# Editing a minibinder for a DUF4258 protein

The surface covered by this binder was mostly helical, with adjoining loops and a small piece of strand. It mixed amide and charged side chains, which can form hydrogen bonds and salt bridges, with alanine, tyrosine and methionine, which offer nonpolar packing. It belongs to a DUF4258 domain-containing protein from Anaerobutyricum hallii, and the sequence here may be just one domain.

Target: MVRVSKHASRRLKERCGLNKKSVQRMADIAFTNGMKQEDATGQLNRWMASLYCANMDANNIRIYGNYVYIFCGITLVTVLHVPHRLKNHVNEQKKRLVRNQEG

Starting minibinder, 69 residues: NSARIRRLIAEAEEFLRAGASKSGAREFLEKFAAAGKEIAKEDDDDDDDDELAQKMVRLKRRLRRILNQ

The predicted pose of the binder on its target:
Amino acid sequence: MVRVSKHASRRLKERCGLNKKSVQRMADIAFTNGMKQEDATGQLNRWMASLYCANMDANNIRIYGNYVYIFCGITLVTVLHVPHRLKNHVNEQKKRLVRNQEG
Amino acid sequence: NSARIRRLIAEAEEFLRAGASKSGAREFLEKFAAAGKEIAKEDDDDDDDDELAQKMVRLKRRLRRILNQ
């Protein structure tokens, strides 16, 4: 079970109207099932790398749904929307990841 | 741009090999933050840019550990 910071909880509530319990659940799902940077290529990989470099403490970044979850260890530091320009990249690379897992 | 990023990576690798300092590590982390923004803005699908992005993440982790010593 991940630890959700006050900043991340506020962001999810502002963006999605989620209460604290729902924020905790989504963060746990993202930590377990989210796409990793090492699964990403192209502009998505480079954008995720920029998030790593800009967030001093980040050591685990996951994409789940339309959001990017930035972790330090088991602590959720912040949540961002996937930029509109990258939404198709996420969908395409998620499909590729599912195909590779079938092999 | 990629040549500039490759040089930054090489400088960071030499810095880590030659006996890193906390003040030096912070300077490199700031440069990596700026370089990350530049590489994230490029629209081309250059495989070398993907490799550079991954190296920057790995080096960022090493530099961060120095700050935490």

Every structure and every effect on binding came from computation, not from an experiment. A script made each variant by editing the best design so far, called the reference. Edited positions always belong to the binder.

## 1. Arg26 and Ile39

The first variant changed arginine 26 to aspartate and isoleucine 39 to valine, both in helix 2. The starting design had no reliable placement on the target, so their contacts were unknown. The pair was predicted to be deleterious. With the variant also unplaced, neither the charge reversal nor the shorter side chain could be blamed.

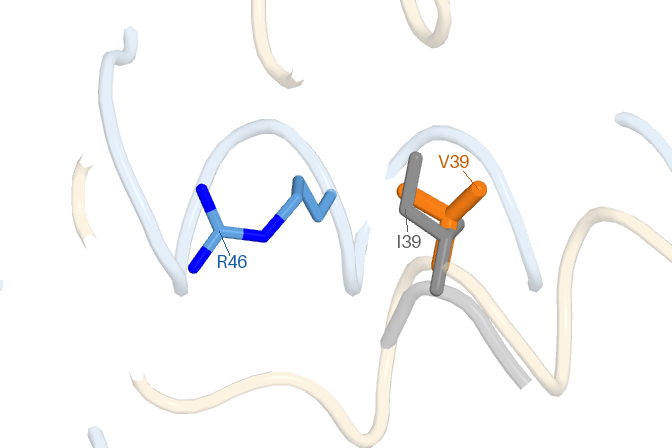
Isoleucine 39 to valine near target Arg46, with the old side chain gray, the new one orange and target residues blue. Throughout, dashed lines are the polar contacts of just the one model drawn; a bond that most other predictions lack is treated as absent in the text.

## 2. Phe32 and Ala40

Also in helix 2, phenylalanine 32 went to leucine and alanine 40 to glutamate. Predicted affinity stayed about level, and the reference was kept. Removing a ring and adding a charge left the binding geometry unresolved.

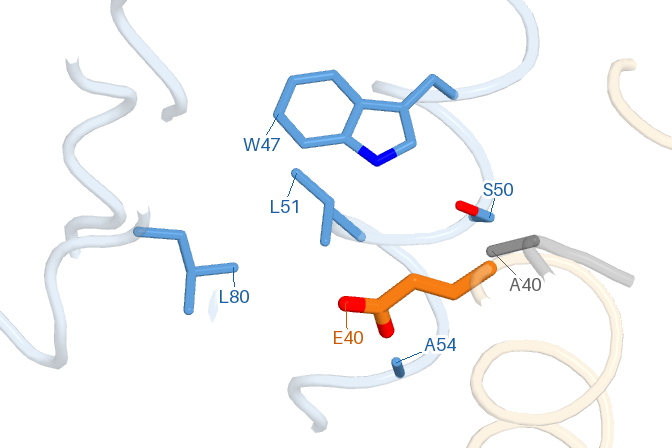
Alanine 40 to glutamate, overlaid near target Trp47, Ser50 and Leu51.

## 3. Ile39

Changing isoleucine 39 to glutamate swapped a hydrophobic side chain for an acid. This was predicted to destabilize the complex and was dropped. No dependable contacts were available to explain why.

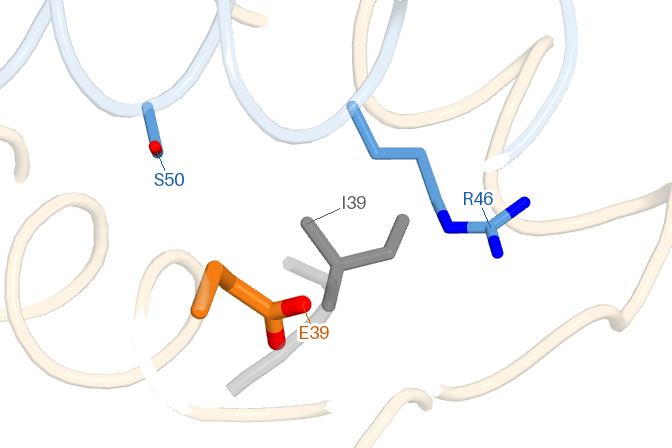
Isoleucine 39 to glutamate beside target Arg46 and Ser50.

## 4. Arg26 and Asp43

Two edits preserved charge: arginine 26 to lysine and, in the loop after helix 2, aspartate 43 to glutamate. Together they were predicted to be neutral. The binder's position remained uncertain, and neither was kept.

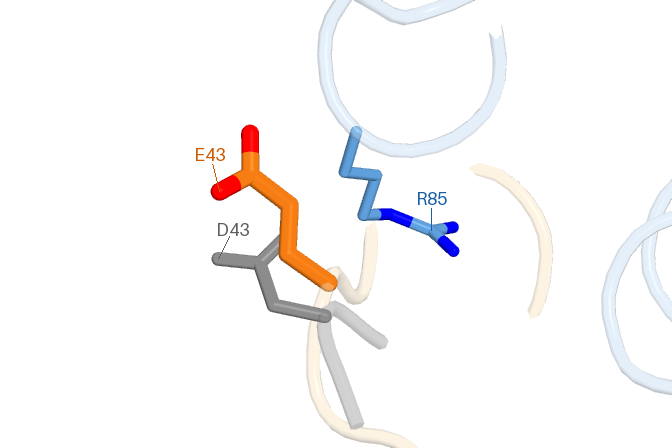
Aspartate 43 to glutamate, overlaid near target Arg85.

## 5. Asp44

Editing aspartate 44 to methionine put a flexible, nonpolar side chain into the very acidic loop. It was predicted to be tolerated, but brought neither a gain nor a credible pose, so the reference stood.

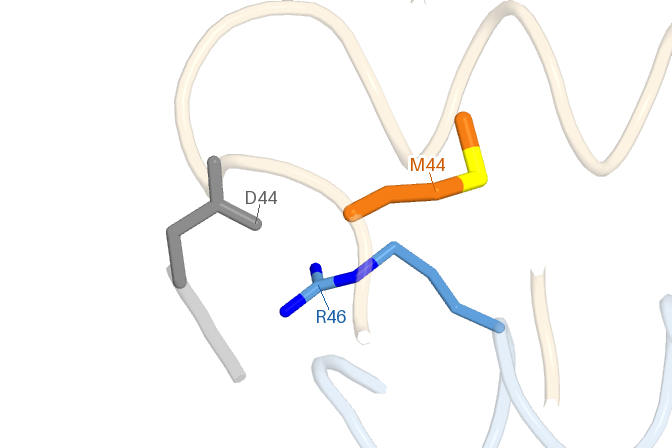
Aspartate 44 to methionine, overlaid beside target Arg46.

## 6. Asp50

In helix 3, aspartate 50 to glutamate's neutral relative, glutamine, exchanged an acid for an amide. By the model, this variant was about as likely to bind as the reference. It too lacked a trustworthy placement and was set aside.

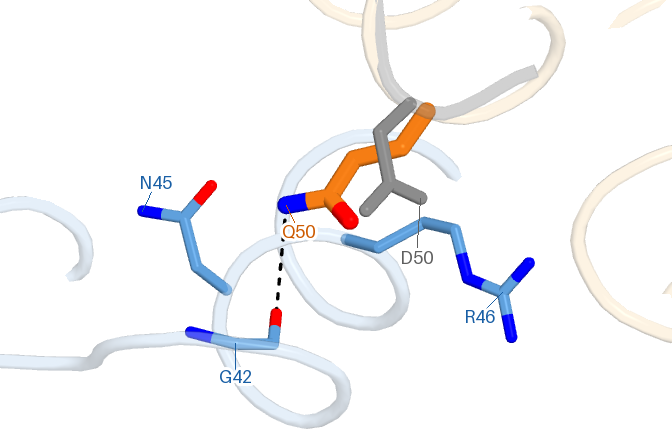
Aspartate 50 to glutamine, overlaid near target Gly42, Asn45 and Arg46.

## 7. Ile39

Changing isoleucine 39 to methionine kept the position hydrophobic but removed its branch. The edit was predicted to be neutral and was not adopted. Since valine, in a paired edit, and glutamate had fared worse, a sizeable nonpolar residue may suit this position, though no reliable pose supported that inference.

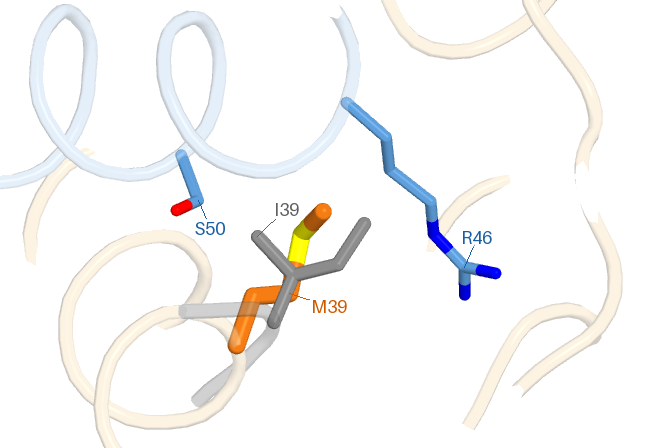
Isoleucine 39 to methionine, overlaid near target Arg46 and Ser50.

## 8. Gln54

Editing glutamine 54 to asparagine shortened a helix 3 side chain, whose contacts were unknown, by one carbon. Predicted affinity increased, and this variant became the reference.

The binder now had a defined pose, in which Asn54 hydrogen-bonded to target Gln37 and Asn45. Amides both donate and accept hydrogen bonds, so they pair well with each other. The shorter, less flexible side chain probably held its amide at a more suitable distance.

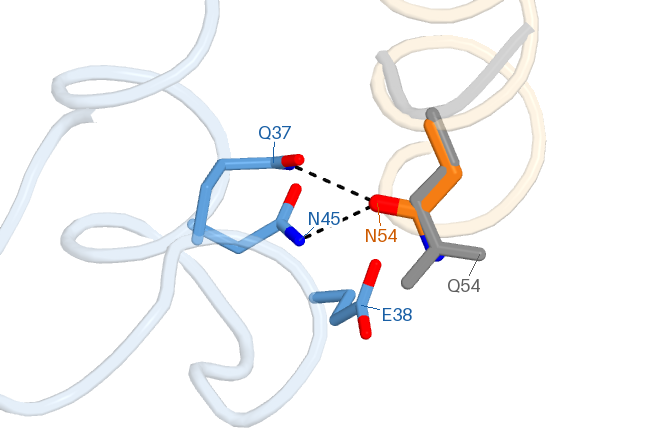
Glutamine 54 to asparagine among target Gln37, Glu38 and Asn45.

## 9. Ala33 and Asp44

This variant changed alanine 33 to leucine in helix 2 and aspartate 44 to serine in the loop. Ala33 had grazed target Cys53 and Ala54, while Asp44 had no consistent partner. The pair was predicted to be beneficial, and both edits were carried forward.

Leu33 packed against target Ala54, and Ser44 formed a backbone hydrogen bond with target Arg46. Fuller nonpolar packing or less charge crowding in the loop could each have helped, but their effects were not separated.

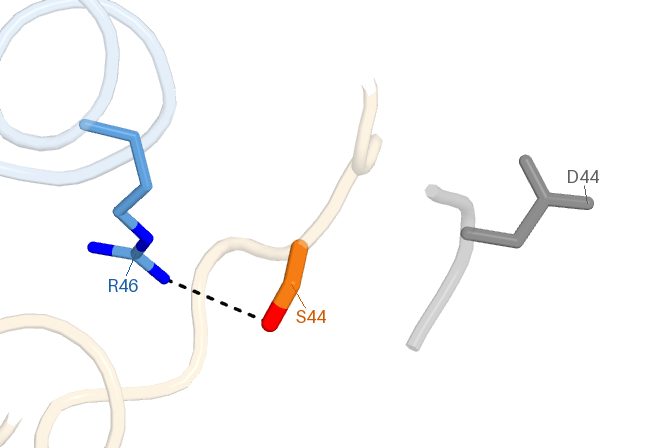
Aspartate 44 to serine, overlaid beside target Arg46.

## 10. Ala40

Next came alanine 40 to tyrosine, where the small methyl group had lightly contacted target Arg46, Trp47, Ser50 and Arg85. The edit was predicted to be damaging and was discarded. Tyr40 did rest against target Arg46 and Trp47, so the contacts alone did not explain the loss. Fitting in the ring may have strained the surrounding interface.

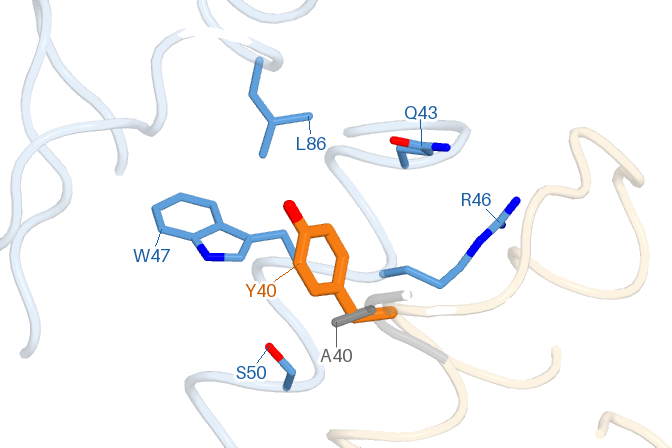
Alanine 40 to tyrosine near target Arg46, Trp47 and Ser50.

## 11. Val57 and Arg64

Helix 3 received valine 57 to lysine and arginine 64 to leucine. Val57 had sat against target Ala49 and Tyr52. Arg64 had hydrogen-bonded to the backbone of target Met56, and had packed and formed a salt bridge with target Asp57.

Predicted affinity decreased sharply, and the reference was retained. The variant could no longer be placed reliably. Forcing a charged lysine into a nonpolar contact was a plausible cause, although neither edit was tried alone.

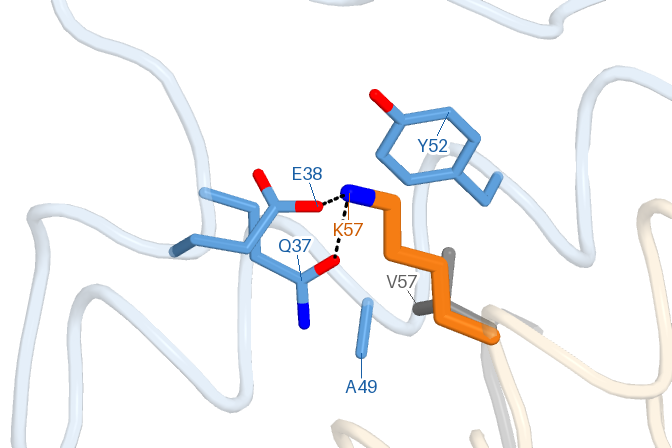
Valine 57 to lysine near target Gln37, Ala49 and Tyr52.

## 12. Arg64

Changing arginine 64 to alanine cut back the side chain that had engaged target Met56 and Asp57. This was predicted to stabilize the complex, and the variant became the reference.

Ala64 only brushed target Met56, but binder Val57 gained packing against target Gln37. An exposed salt bridge can be worth little once the costs of shedding water and immobilizing a long side chain are paid. Removing this one perhaps let helix 3 settle more favorably.

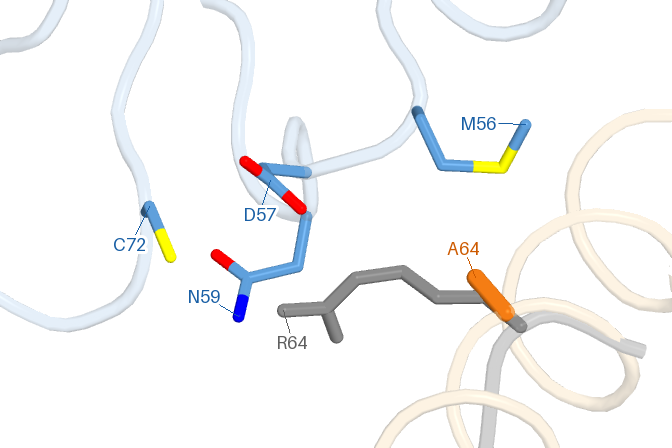
Arginine 64 to alanine near target Met56, Asp57 and Asn59.

## 13. Phe32 and Asp49

Phenylalanine 32 to alanine was paired with aspartate 49 to serine in helix 3. Both old residues had made only glancing contacts, Phe32 with target Cys53 and Asp49 with target Asn45 and Arg46. The variant was less likely to bind, by the model, and was not kept.

Ala32 still skimmed target Cys53, binder Leu33 now packed against that cysteine, and Ser49 made a backbone hydrogen bond with target Arg46. These gains did not account for the outcome. Losing the ring may have weakened the binder's own packing, or losing the acid may have reduced attraction to Arg46.

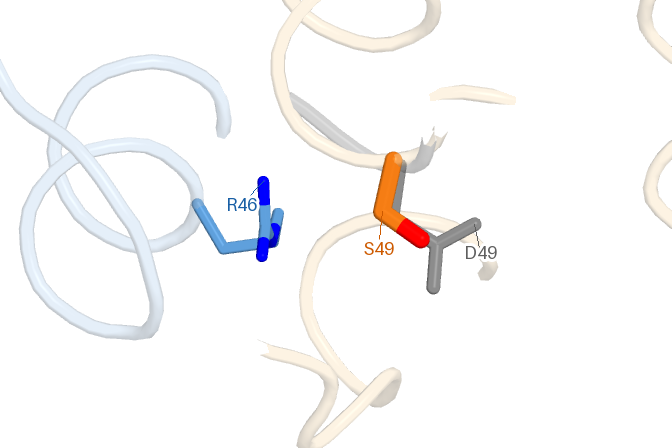
Aspartate 49 to serine beside target Arg46.

## 14. Ala40 and Asn54

This variant changed alanine 40 to proline and asparagine 54 to glycine. Ala40 had lain loosely against target Arg46, Trp47, Ser50 and Arg85. Asn54 had hydrogen-bonded to target Gln37 and Asn45 and packed against Glu38.

The combination was predicted to be severely deleterious and was rejected. No convincing pose remained. Proline and glycine both tend to disrupt helices, and glycine also removed the bonding amide, so either edit could have contributed.

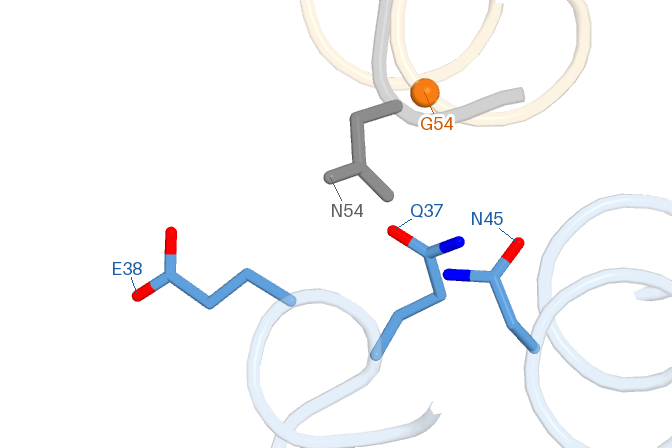
Asparagine 54 to glycine among target Gln37, Glu38 and Asn45.

## 15. Asn54

Editing asparagine 54 to serine put a hydroxyl in place of the amide that had bridged target Gln37 and Asn45. It was predicted to destabilize the complex greatly, so asparagine stayed.

Ser54 scarcely reached those partners, and binder Arg61 lost its packing against target Tyr52. Alongside the glutamine result, this suggested that polarity was not enough: the site seemed to need an amide at a particular reach.

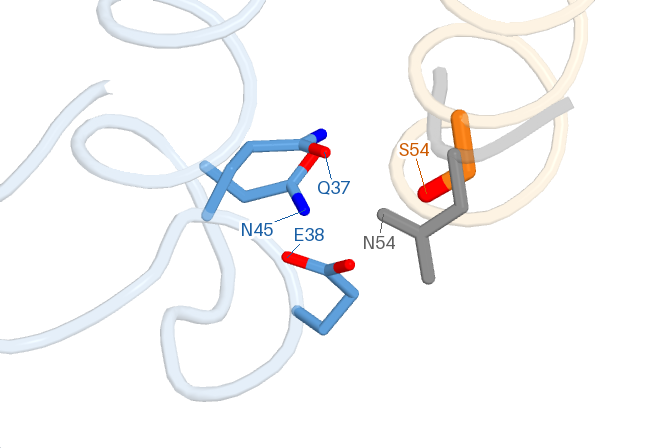
Asparagine 54 to serine among target Gln37, Glu38 and Asn45.

## 16. Leu33 and Ala35

Changing leucine 33 to alanine and alanine 35 to leucine moved bulk along helix 2. Leu33 had packed against target Ala54, whereas Ala35 had no lasting target contact. Predicted affinity decreased, leaving the reference unchanged.

Ala33 met target Met56, and Leu35 found no steady partner. Binder Phe32, Ile39 and Met56 gained packing against target Cys53, Ser50 and Ala49, respectively. However, binder Asp50 lost its packing on target Asn45 and its salt bridge with Arg46, and binder Asn54 no longer packed against target Glu38. The binder apparently shifted, trading contacts at the polar patch for less useful ones.

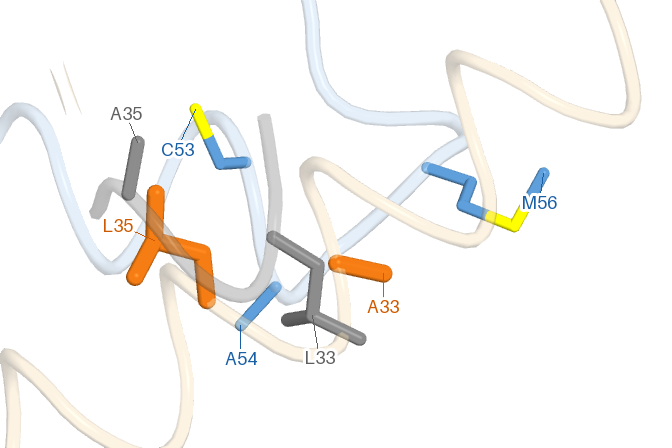
Leucine 33 to alanine and alanine 35 to leucine, with target Cys53, Ala54 and Met56.

## 17. Val57

Editing valine 57 to phenylalanine enlarged a side chain nestled against target Gln37, Ala49 and Tyr52. This was predicted to be highly damaging, and valine was retained. The binder lost its defined placement, probably because the ring did not fit. Limited room would also be consistent with the earlier lysine variant.

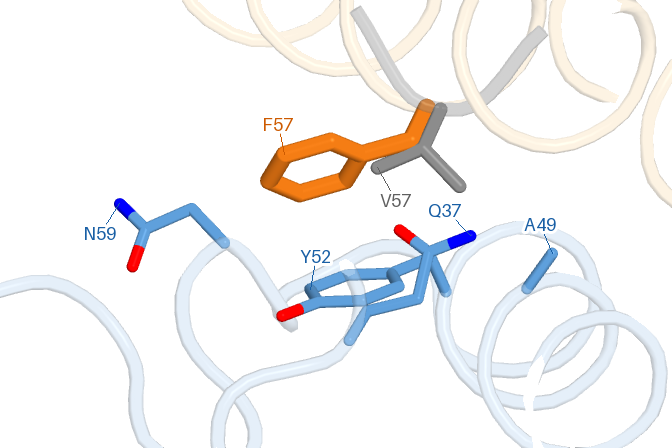
Valine 57 to phenylalanine near target Gln37, Ala49 and Tyr52.

## The final design

Variant 12 was the best overall, with a confidently modelled interface and far higher predicted affinity than the start. It carried alanine 33 to leucine, aspartate 44 to serine, glutamine 54 to asparagine and arginine 64 to alanine.

Final sequence: NSARIRRLIAEAEEFLRAGASKSGAREFLEKFLAAGKEIAKEDSDDDDDDELANKMVRLKRRLARILNQ

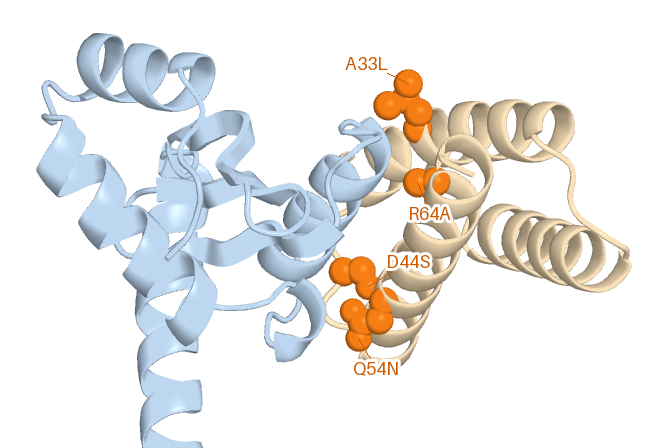
The final complex, with the target pale blue, the binder pale orange and side chains that differ from the start as orange spheres.

## What this target wants from a binder

The predictions most clearly favored two closely fitted residues on binder helix 3: asparagine at 54, bonding to target Gln37 and Asn45, and a compact nonpolar valine at 57, against target Gln37, Ala49 and Tyr52.

Unchanged neighbors extended the modelled interface, though their side chain needs were not established. Binder Asp50 hydrogen-bonded to the backbone of target Gly42 and paired with Arg46. Binder Lys60 bonded to the target backbone at Tyr52, Asn55, Met56 and Ala58, and binder Arg61 did so at Asn59. Outside that helix, binder Ile39 packed against target Arg46, binder Leu29 met target Met56, and binder Asp43 bonded to target Gln43.

The predictions also favored leucine at 33 together with serine at 44, and alanine over arginine at 64, even at the cost of a salt bridge. They disfavored aromatic bulk at 40 or 57, a longer or shorter side chain at 54, and variants that put a charge at 57, introduced helix breakers or gained packing at the expense of the polar patch.